The target is a DUF86 domain-containing protein.

Target sequence: MSYNPPEILDQIETEIKVLLEIKKRVSRKQFFKDEFLKRTATRSFEIIGEATKKLPKEFRETHSEIEWKRMAGMRDILIHNYLEVDYELLWTVMEEEIPL

Starting minibinder: GFNLNELFSLKNAYKMKKYQMKRAEKKIEKSKNDPKKFFKYKQVAALLQIAYLIYILYGIKHGSSPKRFFKLMEKIAKRLD

Structure prediction before any mutation:
Amino acid sequence: MSYNPPEILDQIETEIKVLLEIKKRVSRKQFFKDEFLKRTATRSFEIIGEATKKLPKEFRETHSEIEWKRMAGMRDILIHNYLEVDYELLWTVMEEEIPL
Amino acid sequence: GFNLNELFSLKNAYKMKKYQMKRAEKKIEKSKNDPKKFFKYKQVAALLQIAYLIYILYGIKHGSSPKRFFKLMEKIAKRLD
Repeated sequence: MSYNPPEILDQIETEIKVLLEIKKRVSRKQFFKDEFLKRTATRSFEIIGEATKKLPKEFRETHSEIEWKRMAGMRDILIHNYLEVDYELLWTVMEEEIPL
Repeated sequence: GFNLNELFSLKNAYKMKKYQMKRAEKKIEKSKNDPKKFFKYKQVAALLQIAYLIYILYGIKHGSSPKRFFKLMEKIAKRLD
């Protein structure tokens, strides 16, 4: 699998757009009632976290203002601790990131 | 490239992220013997970084303000309380 920085950044942007679309289409109440939407959002955050692991070491070292290990940890949390997923926190990120 | 206002936004976003990450790291360390808090605070730390990444890669160029970003970071970090 090829993972050069532009491809990885495009993958992250794709997931951002998925989260945007959920926020646009549903209310908070609808999100929390809909298991498919919660799983979709969780998967997008997982992919963002996993994508950071695919970035070359050289790229990560030149962008040390980002704590790459903490972002990568999100994937591990979501995969291994699904009962502990804080959906309210995920919604907070989705709600606030994109201006209308 | 970024214009002057966008460069200022990048600098302030980094400062805010760094501040909240310090709080999260302390909470993670103090919670090593409490699995629920430990994973909760690790989620907070990860989401602080992801929100920062989204802001610098996407949000600034699509009209997100520093004020909106700061509000988000504070909301995420409130989970540390």

Every effect on binding described here comes from computational assessment of modelled structures, not from experiment.

The first step applies A46S+L47K to the binder, and predicted binding is sharply reduced. In the starting design, A46 rests on target M74, and L47 sits among target F45, M74, L89, L90 and V93. The variant cannot be placed reliably, plausibly because lysine brings a charge into that hydrophobic patch. The starting design remains the baseline, which only an improvement replaces.

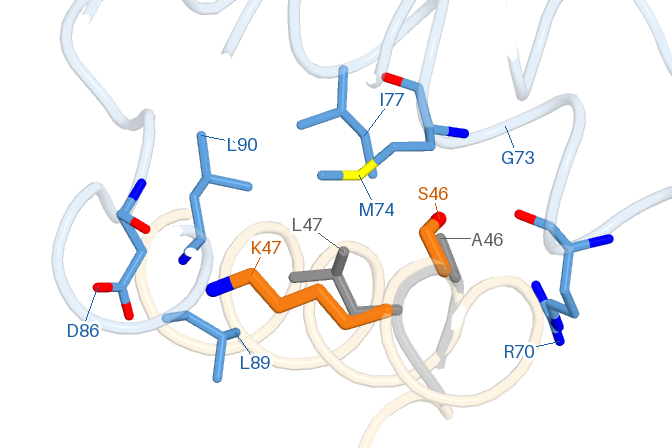
L47K and A46S overlaid on the starting pose near target M74, L89 and L90, with old side chains gray, new ones orange and target residues blue. The close-ups each come from a single predicted structure, whose polar contacts are dashed; some don't hold up in repeat predictions, and the text doesn't count them.

With K42I+Q49K, the design is far less likely to bind, by the model. Binder K42 lies against target I77 in the baseline, while Q49 touches target M71 and hydrogen-bonds to the E67 backbone. The variant has no dependable pose, so the responsible edit is unclear.

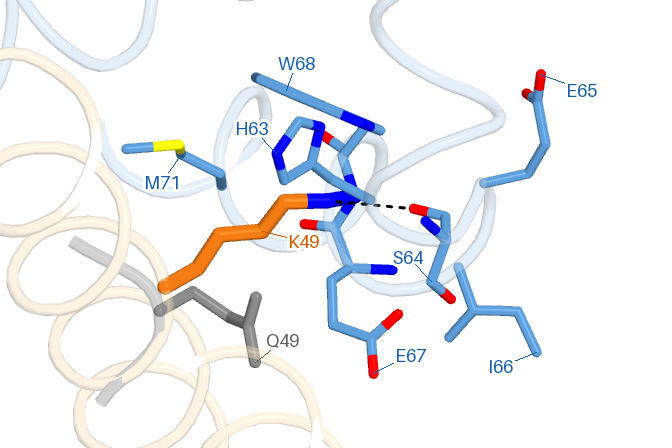
Q49K beside target I66, E67 and M71.

A46R+Y52W is predicted to impair binding. Both edits enlarge interface side chains, one facing target M74 and the other target E65 and I66. Crowding is a possible cause, but the variant's placement is too uncertain to show it.

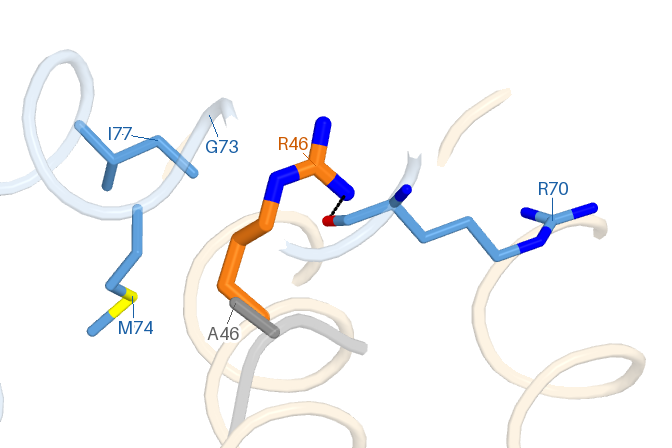
A46R near target R70, M74 and I77.

On introducing K42S+K71R, predicted affinity increases. Serine only grazes target R70 and I77, and R71 makes no lasting contact. Elsewhere, binder Q43 gains target V85, and binder E25 no longer sits near the like-charged target E67, so the benefit may be indirect. Both edits enter the baseline.

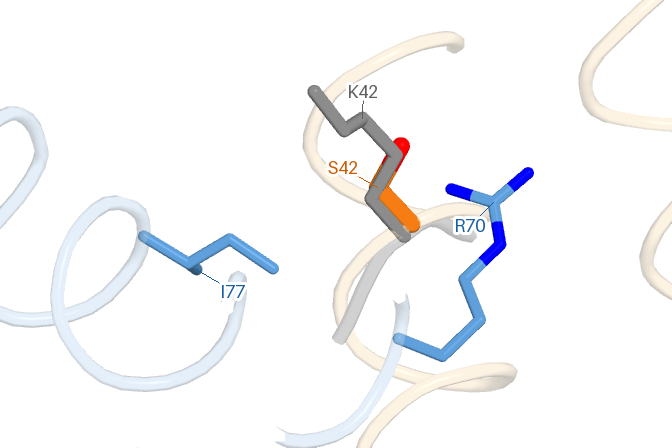
K42S with target R70 and I77.

The next step is K17W+A46D, and the modelled interface improves. In a shifted pose, D46 forms a salt bridge with target R75 and hydrogen-bonds to target Y82 and the L78 and I79 backbone. W17 gives up lysine's hydrogen bond to the target E65 backbone and only brushes R70 and M71. Aspartate's polar contacts, unavailable to alanine's side chain, could explain the gain, although neither edit is tested alone. Both are kept.

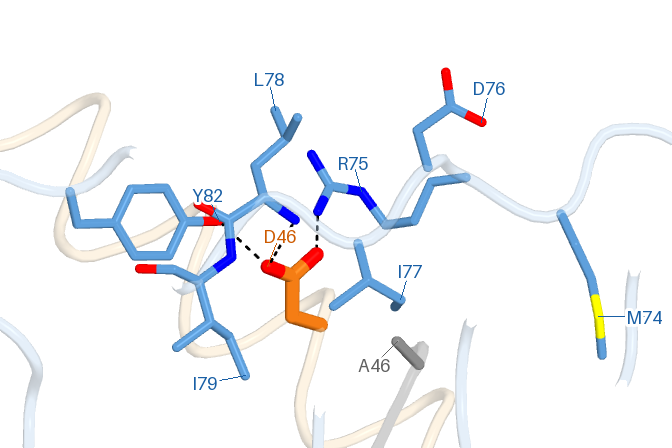
A46D among target R75, I77, L78, I79 and Y82.

F39P+L47Q greatly reduces predicted binding, and no reliable pose emerges. The edits remove the ring that meets target Y82 and the leucine that meets target F45, L90 and V93. Proline may disturb the binder's second helix, and polar glutamine probably suits the hydrophobic patch poorly.

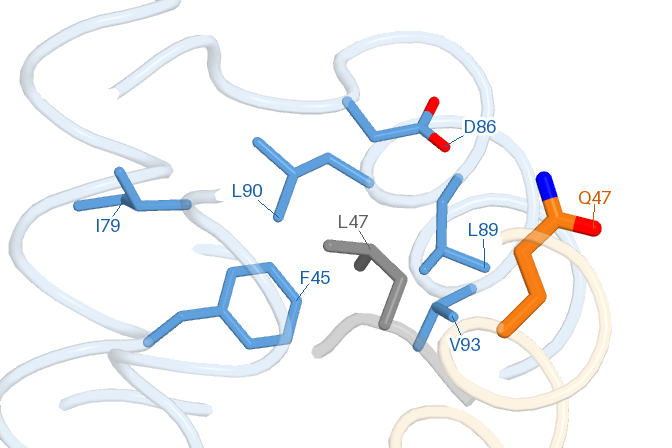
L47Q near target F45, L90 and V93.

After Y58N+L72E, predicted affinity decreases steeply. Baseline Y58 lies against target E13 and I16, and L72 against target T92, V93, E96 and E97. The variant's position is uncertain, but a lost aromatic surface and a new carboxylate beside target glutamates are both plausible penalties.

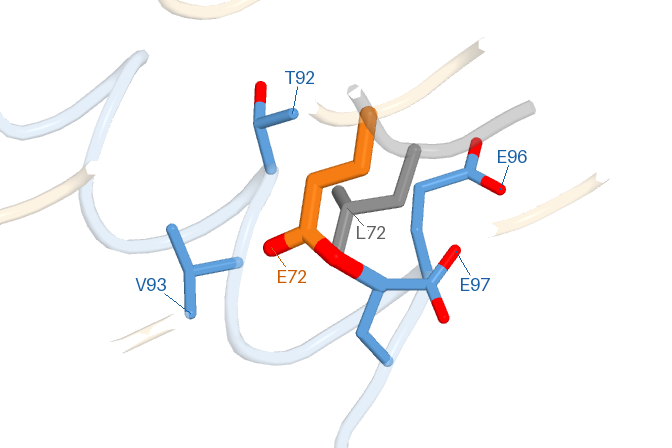
L72E beside target T92, V93, E96 and E97.

A45E+L47I leaves predicted binding essentially unchanged. E45 turns a simple contact with target R75 into a salt bridge, while I47 retains target L90 and exchanges F45 and V93 for L89. Position 47 appears to tolerate another aliphatic side chain, though opposing effects could cancel. Neither edit is kept.

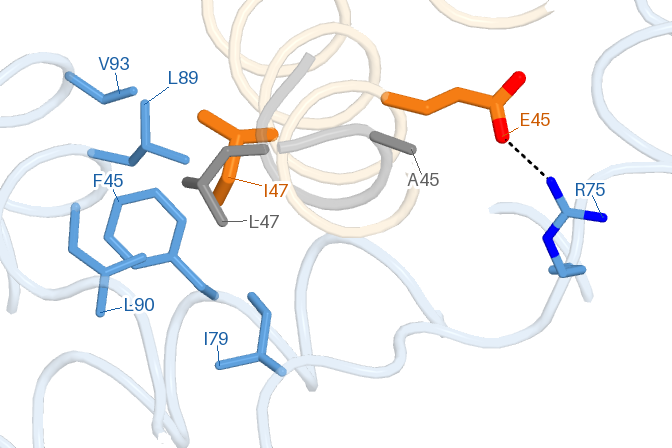
L47I and A45E with target F45, R75, L89 and L90.

The modelled interface deteriorates with Y14R+Q49N. R14 loses tyrosine's packing and backbone hydrogen bond at target R70. The shorter N49 still touches target M74 but no longer bonds to the R75 backbone. Either loss could loosen the hold on this stretch of the target.

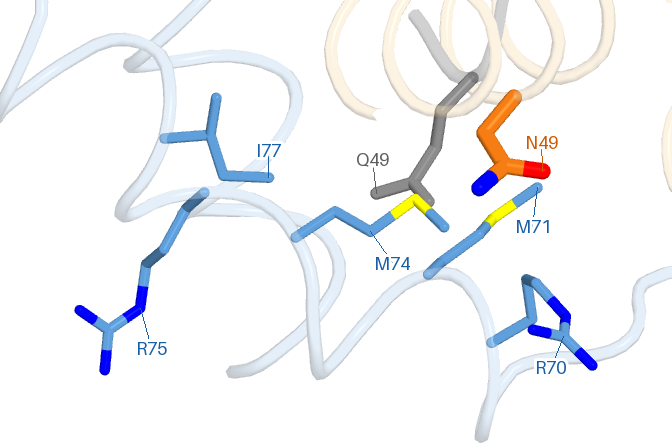
Q49N near target M71, M74 and R75.

K18E+L57K is predicted to impair binding severely. E18 gains a salt bridge with target R70, and K57 reaches target L9. The replaced leucine only lightly touches target I12, T52, I66 and W68, but these surroundings are largely nonpolar, and desolvating a lysine there may cost more than the salt bridge returns.

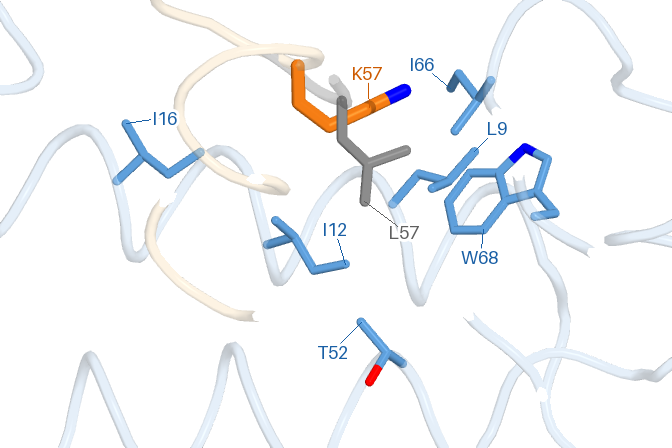
L57K among target L9, I12, I66 and W68.

With Y52L+S64V, predicted affinity increases greatly. The pose shifts: L52 contacts target I66 and M71, where tyrosine met M71 and M74. In a binder loop, V64 settles against target E97 and P99, whereas serine scarcely reached E97. Closer seating of the helix and added nonpolar contact in the loop may both contribute. The pair joins the baseline.

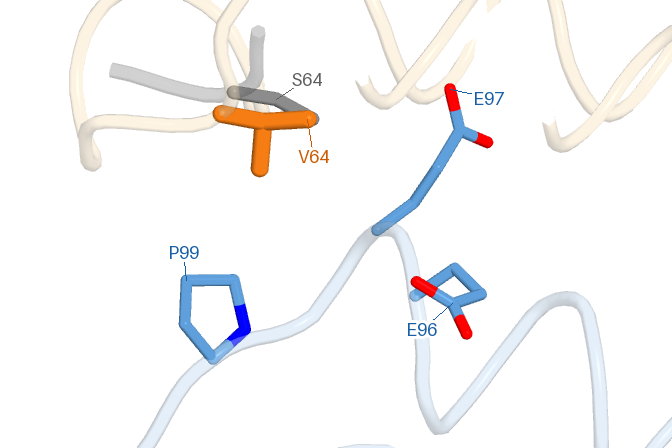
S64V beside target E96, E97 and P99.

L53F+K61L makes the design much less likely to bind, by the model. F53 keeps target I48 and T52 and adds I12, L55 and W68, while L61 loses lysine's faint contact with target E13. Binder L47 parts from target F45, and binder M21 from target R70. The larger ring may therefore gain its contacts at the expense of the wider fit.

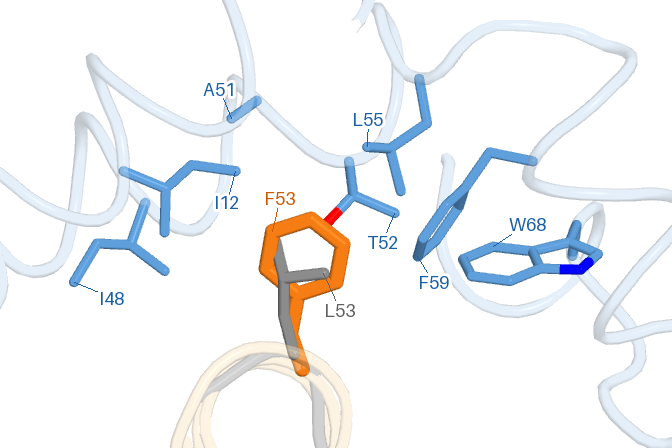
L53F among target I12, I48, T52, L55 and W68.

For Q49R+L52F, predicted affinity is about the same. R49 retains target M71 and adds hydrogen bonds to the target backbone at R70 and G73, while F52 meets target I66 and M71 just as leucine does. The contacts do not explain why the added bonds bring no gain. The baseline stands.

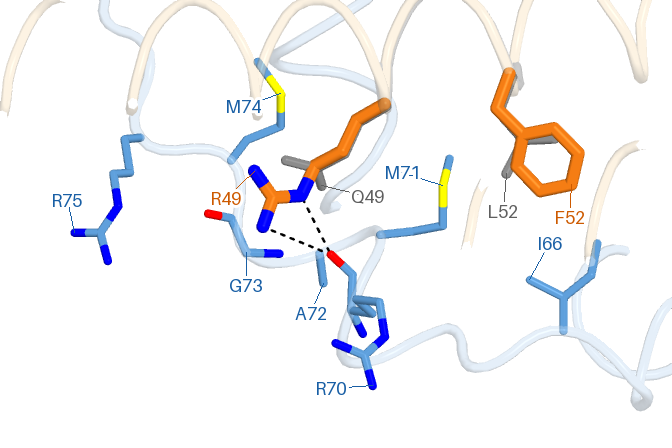
Q49R and L52F with target I66, R70, M71 and G73.

Predicted binding is reduced by D46F+I76T. In the current baseline, D46 hydrogen-bonds to the target backbone at R75, D76 and I77. Phenylalanine reaches target F45, G49 and L78, but its ring cannot replace those bonds. The smaller, more polar T76 trades target V93 for L89 and may share in the decline.

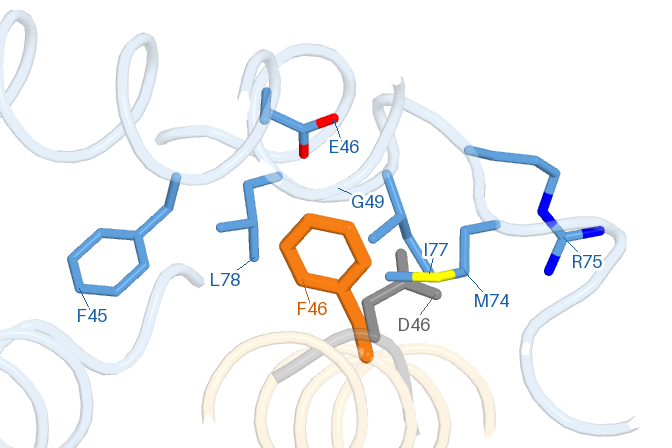
D46F near target F45, M74, I77 and L78.

Under L52M+I54Y, the modelled interface deteriorates markedly. M52 keeps target M71 but loses I66. Y54 gains a hydrogen bond to the target I98 backbone but loses isoleucine's contact with target I48. The new bond apparently fails to offset poorer hydrophobic packing.

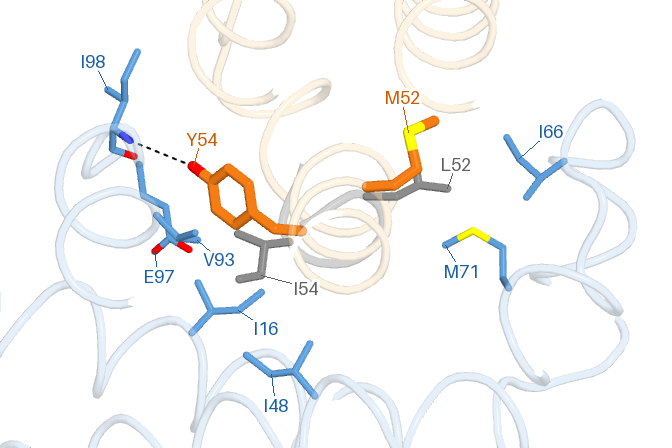
I54Y and L52M with target I16, I48, I66, M71 and I98.

D46L+L52Y brings a large decrease in predicted affinity. L46 touches only target M74, without aspartate's backbone bonds, and Y52 keeps target I66 but loses M71. Binder W17 also leaves target R70 and M71. The result fits a preference for aspartate at 46 and leucine over tyrosine at 52, without separating the two.

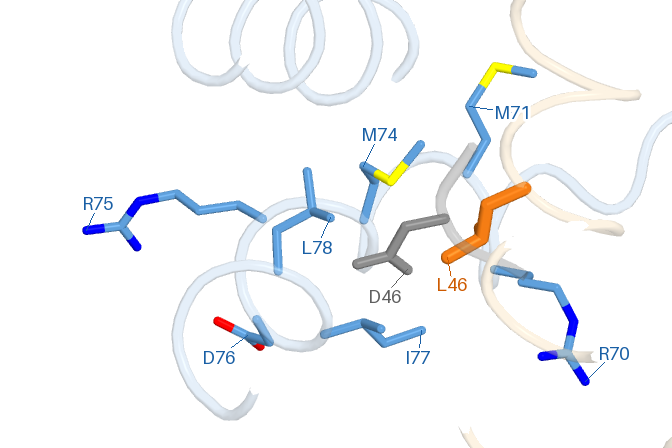
D46L beside target M74, R75, D76 and I77.

The best design carries K17W+K42S+A46D+Y52L+S64V+K71R, and its predicted binding is greatly improved over the start.

Final sequence: GFNLNELFSLKNAYKMWKYQMKRAEKKIEKSKNDPKKFFKYSQVADLLQIALLIYILYGIKHGVSPKRFFRLMEKIAKRLD

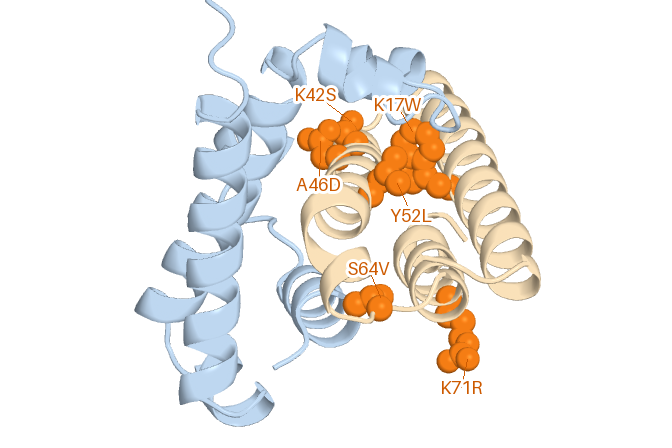
The final complex, with the target pale blue, the binder pale orange and side chains that differ from the start as orange spheres.

The predictions favor a binder whose second helix presents aliphatic side chains to the target's hydrophobic surface: L47 to target F45, L89 and L90; I50, L53 and I54 around target I48; L52 to target I66 and M71; and L57 to target L9, I12 and F59. Isoleucine at 47 and phenylalanine at 52 appear tolerated. Beside this core, they favor aspartate at binder position 46, bonding to the backbone of the target's R75–I77 loop, and nonpolar binder residues V64 and L72 near target E97. Salt bridges line the edges of the model, including binder E25 to target R70 and binder R68 and K75 to target E96, although no step tests these.

Because all edits come in pairs, individual preferences remain inferences. With that limit, the predictions disfavor charged or polar side chains at binder positions 47, 57 and 72, aromatic rings at 53 and 54, and hydrophobic replacements for D46.